# Reading a minibinder's interface with a bacterial toxin domain

The starting design is an 88-residue minibinder that lays its beta strands against a bacterial protein, the Novel toxin 17 domain-containing protein. Every structure and binding effect described here is a computed estimate, plausible but unmeasured.

Target sequence: MRAAGPGEEFGLPNQGRIRYVPPKGYNPANPLPRGRNGGYVDRFGNEWTVGPSRTEGHPFEWDVQLSRQGREKIGWLSRDNRHVNVDPFGEVTHR

Starting design: MMKKIIKLIREVLGDGFNVVYESKDNVVVAFKDYLGYRVFLAIILKKSGTAEVWVLSEKGKEKTTVRANLEDIRKVLEKIRKRYLEPQ

Folding the sequences together gives this model.
């Protein structure tokens, strides 16, 4: 049996190409940090929100709003250098 | 109708799921199969009067389309319980 990781209960990806990693010093006794749009904030300052997918064959997806640091790391995966859409298993979806 | 669908999911699949996303016409829940792997169940109510029931796992994606009523959705959920929650 695998132990649950931070955010697993909310469906955040813990595998694949793009994974949710909680901020440094995150205390599991506290809720995951939320950003200005109500999404989950990761180690790099990206904000993860969930919603319906416009990509055929994907019933839902995570919209990862990229921070400055996030753009430096994965901005090349984004069509607009502002967000990346990710399925629940950490793979990029298209728009 | 979505609250009734979530109640139905609980009746058929038990309490071992988390609601990841909910709207008037979409619900997504996450649970673990009997081996401990993550599975996502999505139910999407279409304007056509049908419901799409999606299962997403590490093995891939499956879609079943039925009429948007609790009886037909229950039958699909029972198949999902047998396939993912009961040992093979």
């Amino acid at each position: 049996m695998r132990a649950a990781g931070p955010g697993e209960e909310f469906g955040l990806p813990n595998q694949g190409r793009i994974r949710y990693v909680p901020p440094k010093g995150y205390n599991p006794a506290n809720p995951l940090p939320r950003g200005r749009n109500g999404g989950y904030v990761d180690r790099f300052g990206n904000e993860w929100t969930v919603g319906p997918s416009r990509t055929e064959g994907h019933p839902f997806e995570w919209d990862v709003q990229l921070s400055r640091q996030g753009r430096e790391k994965i901005g090349w995966l984004s069509r607009d250098n502002r967000h990346v859409n990710v399925d629940p298993f950490g793979e990029v979806t298209h728009r | 109708m979505m609250k009734k669908i979530i109640k139905l999911i609980r009746e058929v699949l038990g309490d071992g799921f988390n609601v990841v996303y909910e709207s008037k016409d979409n619900v997504v829940v996450a649970f673990k199969d009997y081996l401990g792997y993550r599975v996502f169940l999505a139910i999407i109510l279409k304007k056509s009067g049908t419901a799409e029931v999606w299962v997403l796992s590490e093995k891939g994606k499956e879609k079943t389309t039925v009429r948007a009523n609790l009886e037909d959705i229950r039958k699909v959920l029972e198949k999902i319980r047998k396939r993912y929650l009961e040992p093979q």

In the middle of the interface, the binder's Val28, Phe40, Ala42, Ile44, Trp54 and Leu56 cover a largely nonpolar patch built from target loop residues, including Pro59, Phe60, Pro88 and Phe89. Binder Tyr21 rests on a target strand, while Lys32 and Arg38 pair with the target's Glu8. Each variant is made from the best design so far, called the baseline, and compared with it. All mutations are in the binder.

## Phe40Leu

Phe40, on the binder's third strand, nestles among target Gly11, Phe60, Pro88 and Phe89. With leucine in its place, the variant ranks far lower and has no reliable bound arrangement. Leucine is still hydrophobic, but it probably cannot span these residues as a broad, flat ring does.

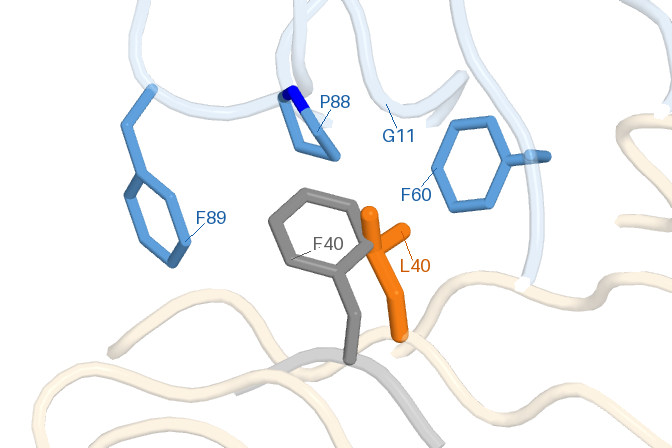
Phe40Leu, with the old side chain in gray, the new one in orange, and target Gly11, Phe60, Pro88 and Phe89 in blue. Throughout, dashed lines are the polar contacts of just the one model drawn; the description keeps to bonds found in a majority of the models.

## Arg38Glu

On the same strand, Arg38 forms a salt bridge with target Glu8 and hydrogen bonds to the target's Asn14 and the backbone of its Glu8 and Leu12. Glutamate here is strongly disfavored by the calculation, and the binder's placement becomes uncertain. The mutation removes hydrogen bond donors and likely sets one negative charge against another.

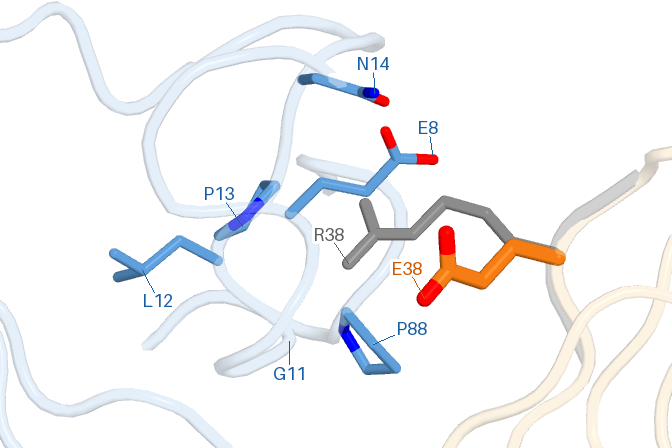
Arg38Glu laid onto the earlier pose, near target Glu8, Leu12 and Asn14.

## Arg38Glu + Phe40Lys

This variant combines the charge reversal beside target Glu8 with a lysine in place of the ring that meets target Phe60 and Phe89. The pair is predicted to impair binding severely, and no dependable complex emerges. Burying lysine's charge is probably costly, though Arg38Glu alone already produces a large drop.

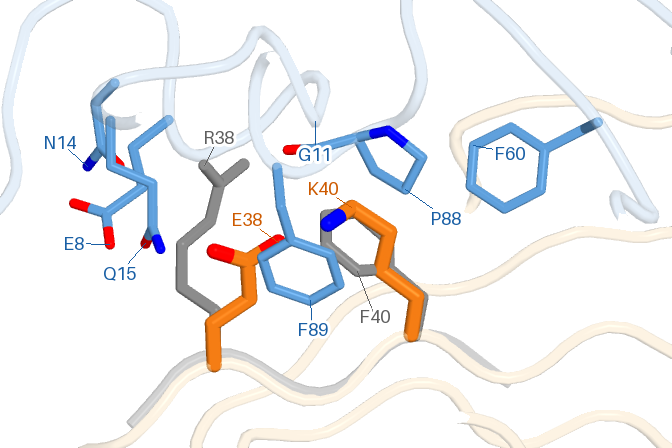
Arg38Glu + Phe40Lys laid onto the earlier pose, with target Glu8, Asn14, Phe60 and Phe89.

## Lys32Arg

Lys32, on the second strand, makes a salt bridge with target Glu8. Arginine at this position is predicted to improve binding, and the variant becomes the baseline. Arg32 keeps the salt bridge and adds a hydrogen bond to the backbone of target Arg2. Its forked guanidinium group may make it easier to serve both partners at once.

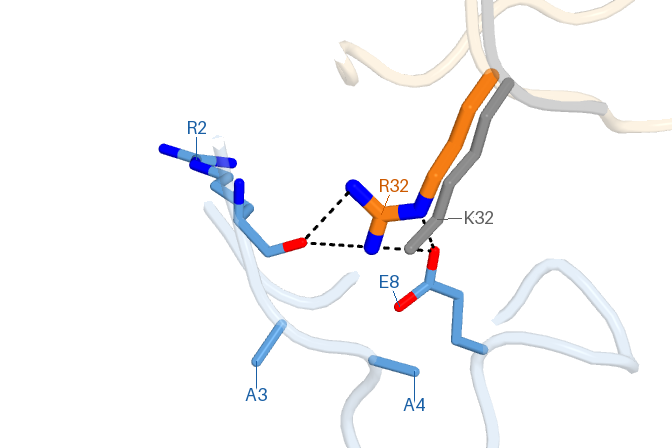
Lys32Arg beside target Arg2, Ala3, Ala4 and Glu8.

## Phe40Asp

Aspartate replaces the ring lying between target Gly11, Phe60, Pro88 and Phe89. The variant ranks far below the baseline and cannot be placed with confidence. A short carboxylate would leave space unfilled and give up water for mostly nonpolar neighbors, which likely explains the result.

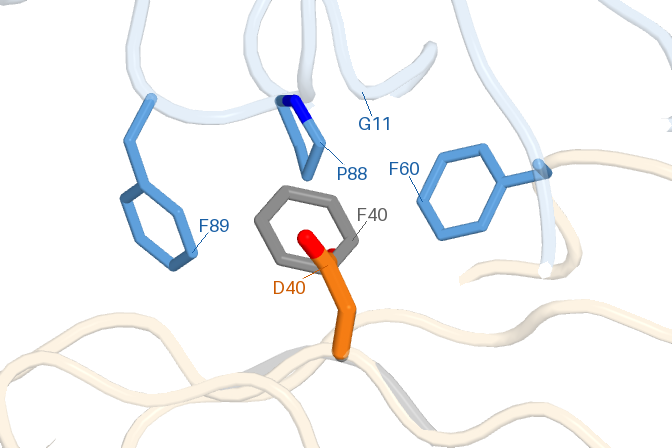
Phe40Asp laid onto the earlier pose, among target Gly11, Phe60, Pro88 and Phe89.

## Glu58Thr

From a binder loop, Glu58 hydrogen bonds to target Gln15 and leans on target Phe89. The calculation heavily disfavors threonine here, leaving the bound geometry unresolved. Threonine is shorter and uncharged, so it may lack the reach or the charge that suits this edge of the site.

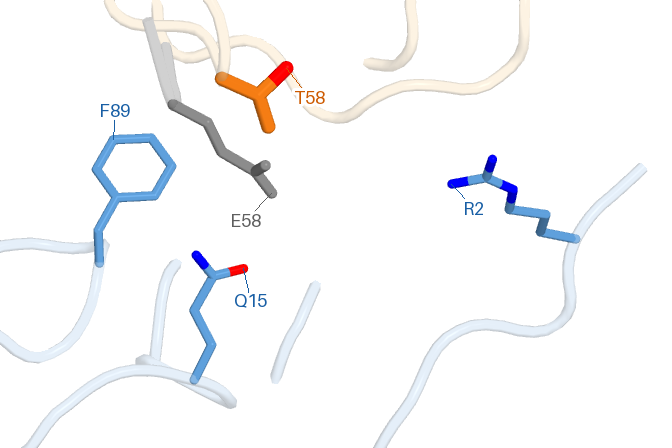
Glu58Thr near target Arg2, Gln15 and Phe89.

## Ser57Thr

Ser57, on the fourth strand, only grazes target Phe89. The threonine variant ranks higher and is carried forward along with Arg32. Thr57 makes the same glancing contact, and binder Arg38 stops resting against target Glu8, so the contacts do not explain the gain. One possibility is that threonine's preference for beta structure steadies the strand.

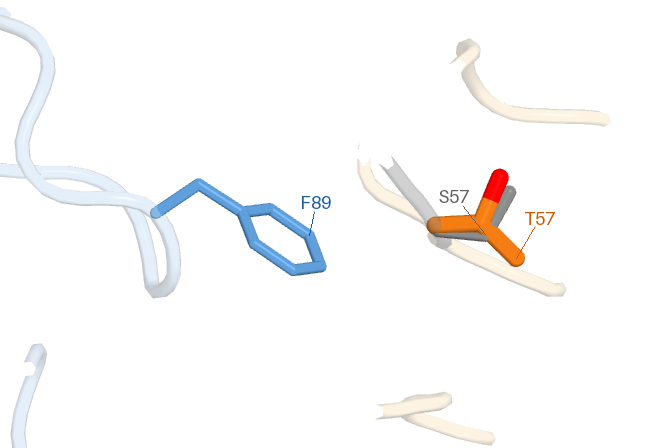
Ser57Thr next to target Phe89.

## Arg32Gln + Phe40Met

Glutamine replaces the arginine that links target Arg2 and Glu8, while methionine replaces the ring against target Gly11, Phe60, Pro88 and Phe89. Together they are predicted to weaken binding greatly.

Gln32 loses both polar links and merely brushes target Ala4. Met40 keeps its other neighbors but misses target Phe89. Contacts shift elsewhere too, including a new hydrogen bond from binder Asn18 to the backbone of target Glu9. Either mutation, or both, could be responsible for the drop.

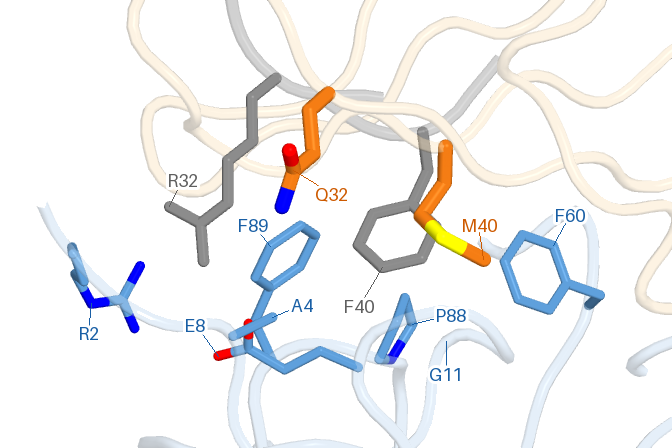
Arg32Gln + Phe40Met with target Arg2, Ala4, Glu8, Phe60 and Phe89.

## Leu56Ser

Leu56 extends from the fourth strand to target Pro59 and Pro88. Serine ranks much lower, with no trustworthy docked structure. Proline rings offer nonpolar surfaces, and a small hydroxyl side chain probably cannot bridge them as leucine does.

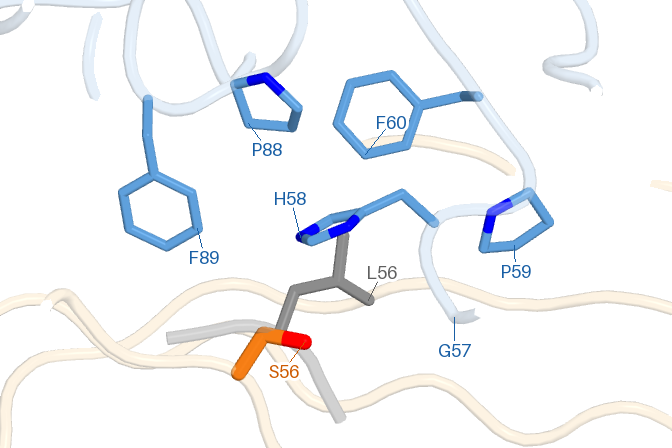
Leu56Ser near target Pro59, Phe60, Pro88 and Phe89.

## Arg32Lys

Arg32, which engages target Glu8 and the backbone of target Arg2, returns to lysine, now with Thr57 present. The ranking is essentially unchanged, and the baseline keeps arginine. Lys32 retains the salt bridge without the backbone bond, while binder Arg38 regains close contact and a salt bridge with target Glu8. That may compensate, suggesting that arginine's advantage depends on its surroundings.

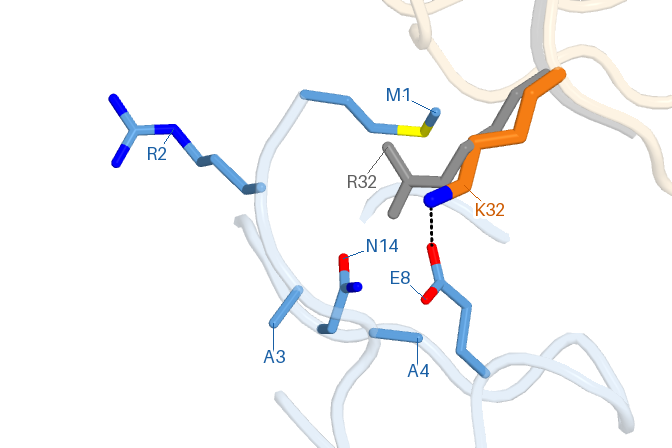
Arg32Lys beside target Arg2, Ala3, Glu8 and Asn14.

## Tyr21Gln

Tyr21, on the first strand, lies along target Val50, Gly51 and Pro52. Swapping it for glutamine is predicted to impair binding sharply. Gln21 reaches only Val50 of that stretch, and binder Leu56 loses touch with target Pro88. A polar amide seems a poor cover for this surface, and the effect may spread into the central patch.

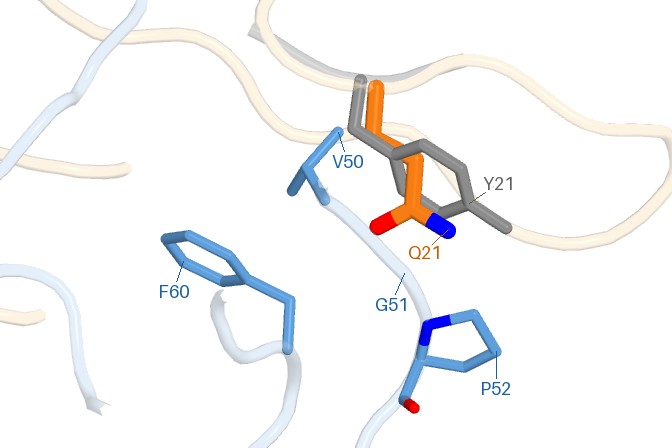
Tyr21Gln with target Val50, Gly51, Pro52 and Phe60.

## Gly36Leu + Lys61Leu

Two positions become leucine: Gly36, which has no lasting target contact, and Lys61 on the fifth strand, which hydrogen bonds to target His58 and the backbone of target Gly57. This variant is strongly disfavored, and its position on the target is unclear. Leucine's side chain cannot make those bonds, but losing glycine could also strain the binder's fold. The two effects cannot be separated here.

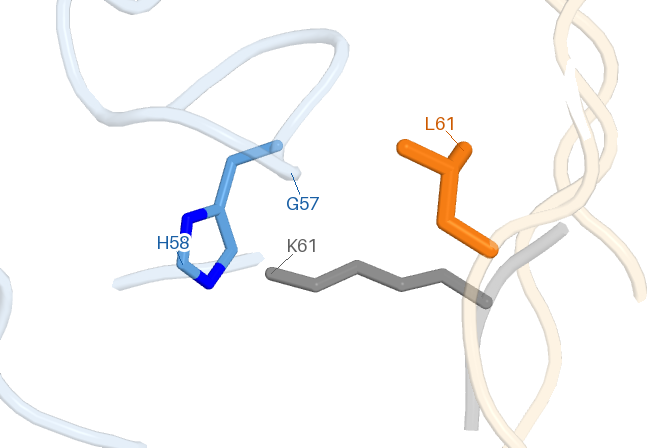
Lys61Leu beside target Gly57 and His58.

## Phe40Ala

Alanine trims Phe40 to a methyl group, removing the ring that touches target Gly11, Phe60, Pro88 and Phe89. The result ranks far lower and yields no convincing complex. Since alanine adds no charge, lost nonpolar contact is the simplest explanation.

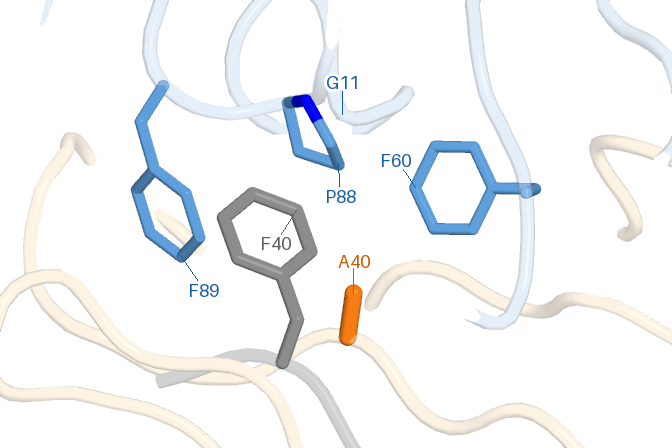
Phe40Ala among target Gly11, Phe60, Pro88 and Phe89.

## Tyr21His + Thr57Tyr

Histidine takes over from the tyrosine along target Val50, Gly51 and Pro52, and tyrosine replaces the threonine that skims target Phe89. The calculation disfavors the combination by a wide margin. His21 holds only target Val50, Tyr57 gains no firmer contact, and binder Arg38 lets go of target Asn14. Reduced coverage at position 21 may contribute, though neither mutation is tested alone.

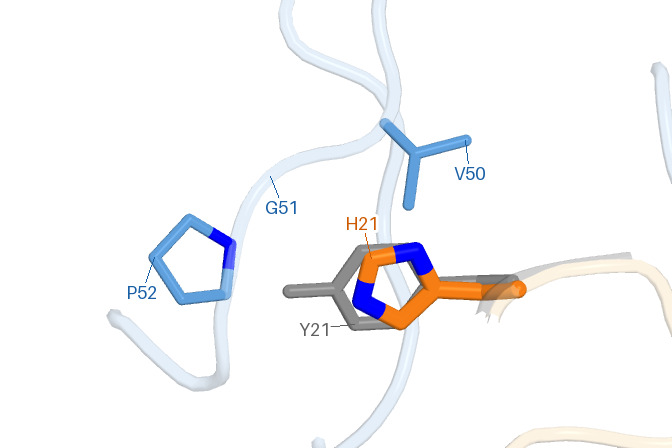
Tyr21His against target Val50, Gly51 and Pro52.

## Tyr21Met + Ile44Val

Here the tyrosine on target Val50, Gly51 and Pro52 becomes methionine, and Ile44, which meets target Pro59 from the third strand, becomes valine. The pair is favored by the calculation, and both mutations join the baseline.

Met21 covers target Val50 and Gly51, Val44 hardly reaches target Pro59, and binder Leu56 picks up target Phe60. Slimmer side chains may let the sheet settle better onto the central patch, but neither mutation can take the credit alone.

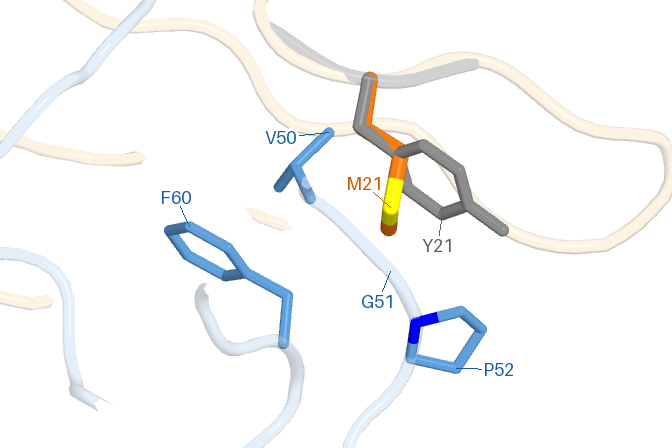
Tyr21Met with target Val50, Gly51, Pro52 and Phe60.

## Arg38Gly

In this baseline, Arg38 rests against target Glu8 and hydrogen bonds to target Asn14 and the backbone of target Leu12. Glycine is predicted to impair binding badly, and no well-defined placement remains. Removing the side chain eliminates those bonds, and the extra flexibility may also loosen the strand.

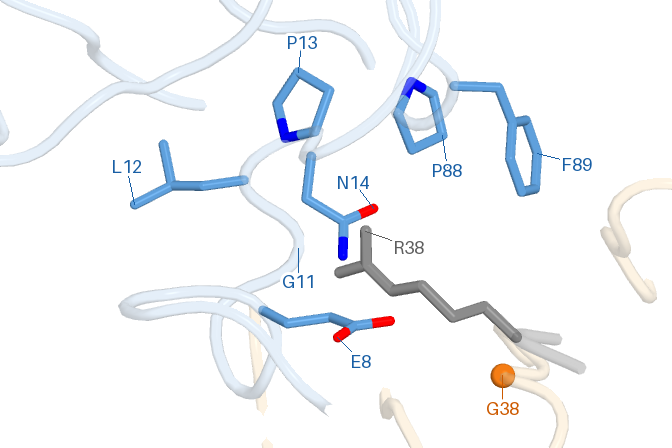
Arg38Gly near target Glu8, Leu12, Pro13 and Asn14.

## Met21Phe + Thr57Met

Phenylalanine replaces the methionine on target Val50 and Gly51, while Thr57, at the fringe of target Phe89, becomes methionine. The variant ranks much lower. Phe21 touches only target Val50, and Met57 finds no consistent partner. Binder Leu56 also loses target Pro88, and binder Lys61 its bond to target His58. The rigid ring may fit poorly, or the fourth strand may miss its threonine.

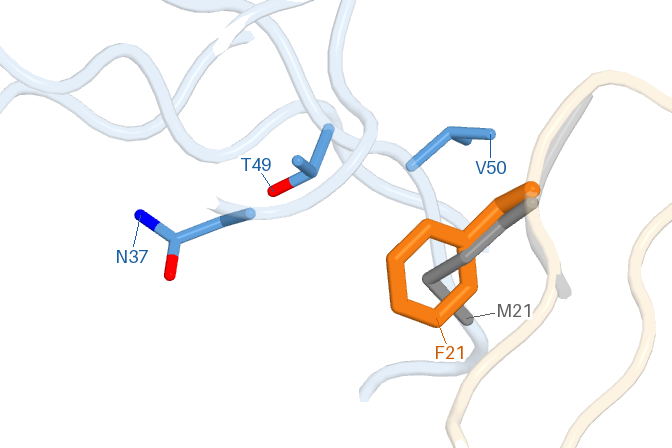
Met21Phe, with the old binder laid onto the new pose, near target Asn37, Thr49 and Val50.

## Ala42Met

Ala42, on the third strand, sets its methyl group against target Pro59. Methionine is strongly disfavored, and the binder has no dependable position on the target. Alanine already reaches the proline, so a longer side chain probably props the two surfaces apart.

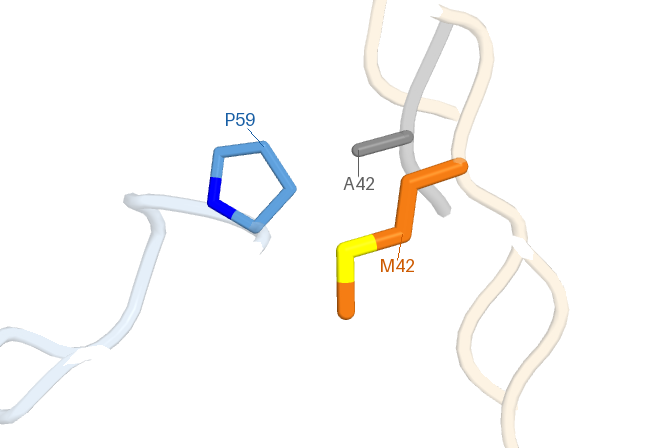
Ala42Met facing target Pro59.

## The best design and what the target wants

The best design carries Tyr21Met + Lys32Arg + Ile44Val + Ser57Thr. It ranks far higher than the start, and its interface is predicted with confidence.

Final design: MMKKIIKLIREVLGDGFNVVMESKDNVVVAFRDYLGYRVFLAIVLKKSGTAEVWVLTEKGKEKTTVRANLEDIRKVLEKIRKRYLEPQ

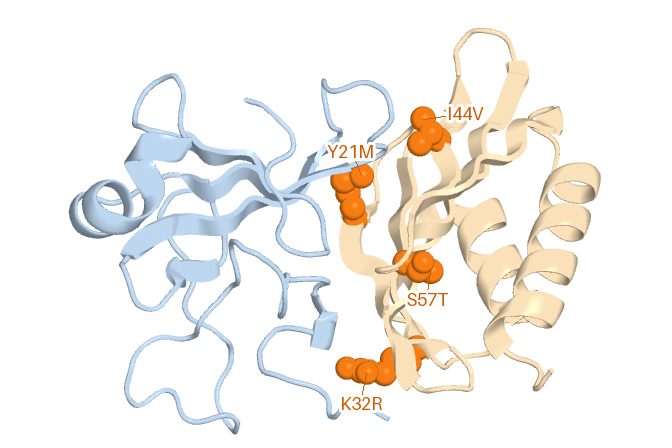
The final complex, with the target in pale blue, the binder in pale orange, and side chains that differ from the start as orange spheres.

The predictions favor a closely fitted nonpolar center over the target's Pro59, Phe60, Pro88 and Phe89. On the binder, that means phenylalanine at 40, leucine at 56 and a small residue at 42, with Val28 and Trp54 as untested neighbors. Avoid shrinking or charging position 40, putting a small polar residue at 56, or adding bulk at 42.

Around that center, they favor long, charged side chains. Binder Arg38 bonds to target Leu12 and Asn14 and tolerates neither glutamate nor glycine. Binder Glu58, which pairs with target Arg2 in the final model, is much preferred to threonine. Position 32 suits a positive charge facing target Glu8, with arginine matching or beating lysine. Binder Lys61 looks worth keeping for target Gly57 and His58, although it is changed only in a double mutant.

At binder position 21, the favored designs use methionine or tyrosine to cover both Val50 and Gly51 of the target, and every variant that reaches only Val50 ranks far lower. At 57, threonine is favored over serine despite minimal contact, a reminder that predicted binding can also turn on residues that scarcely meet the target.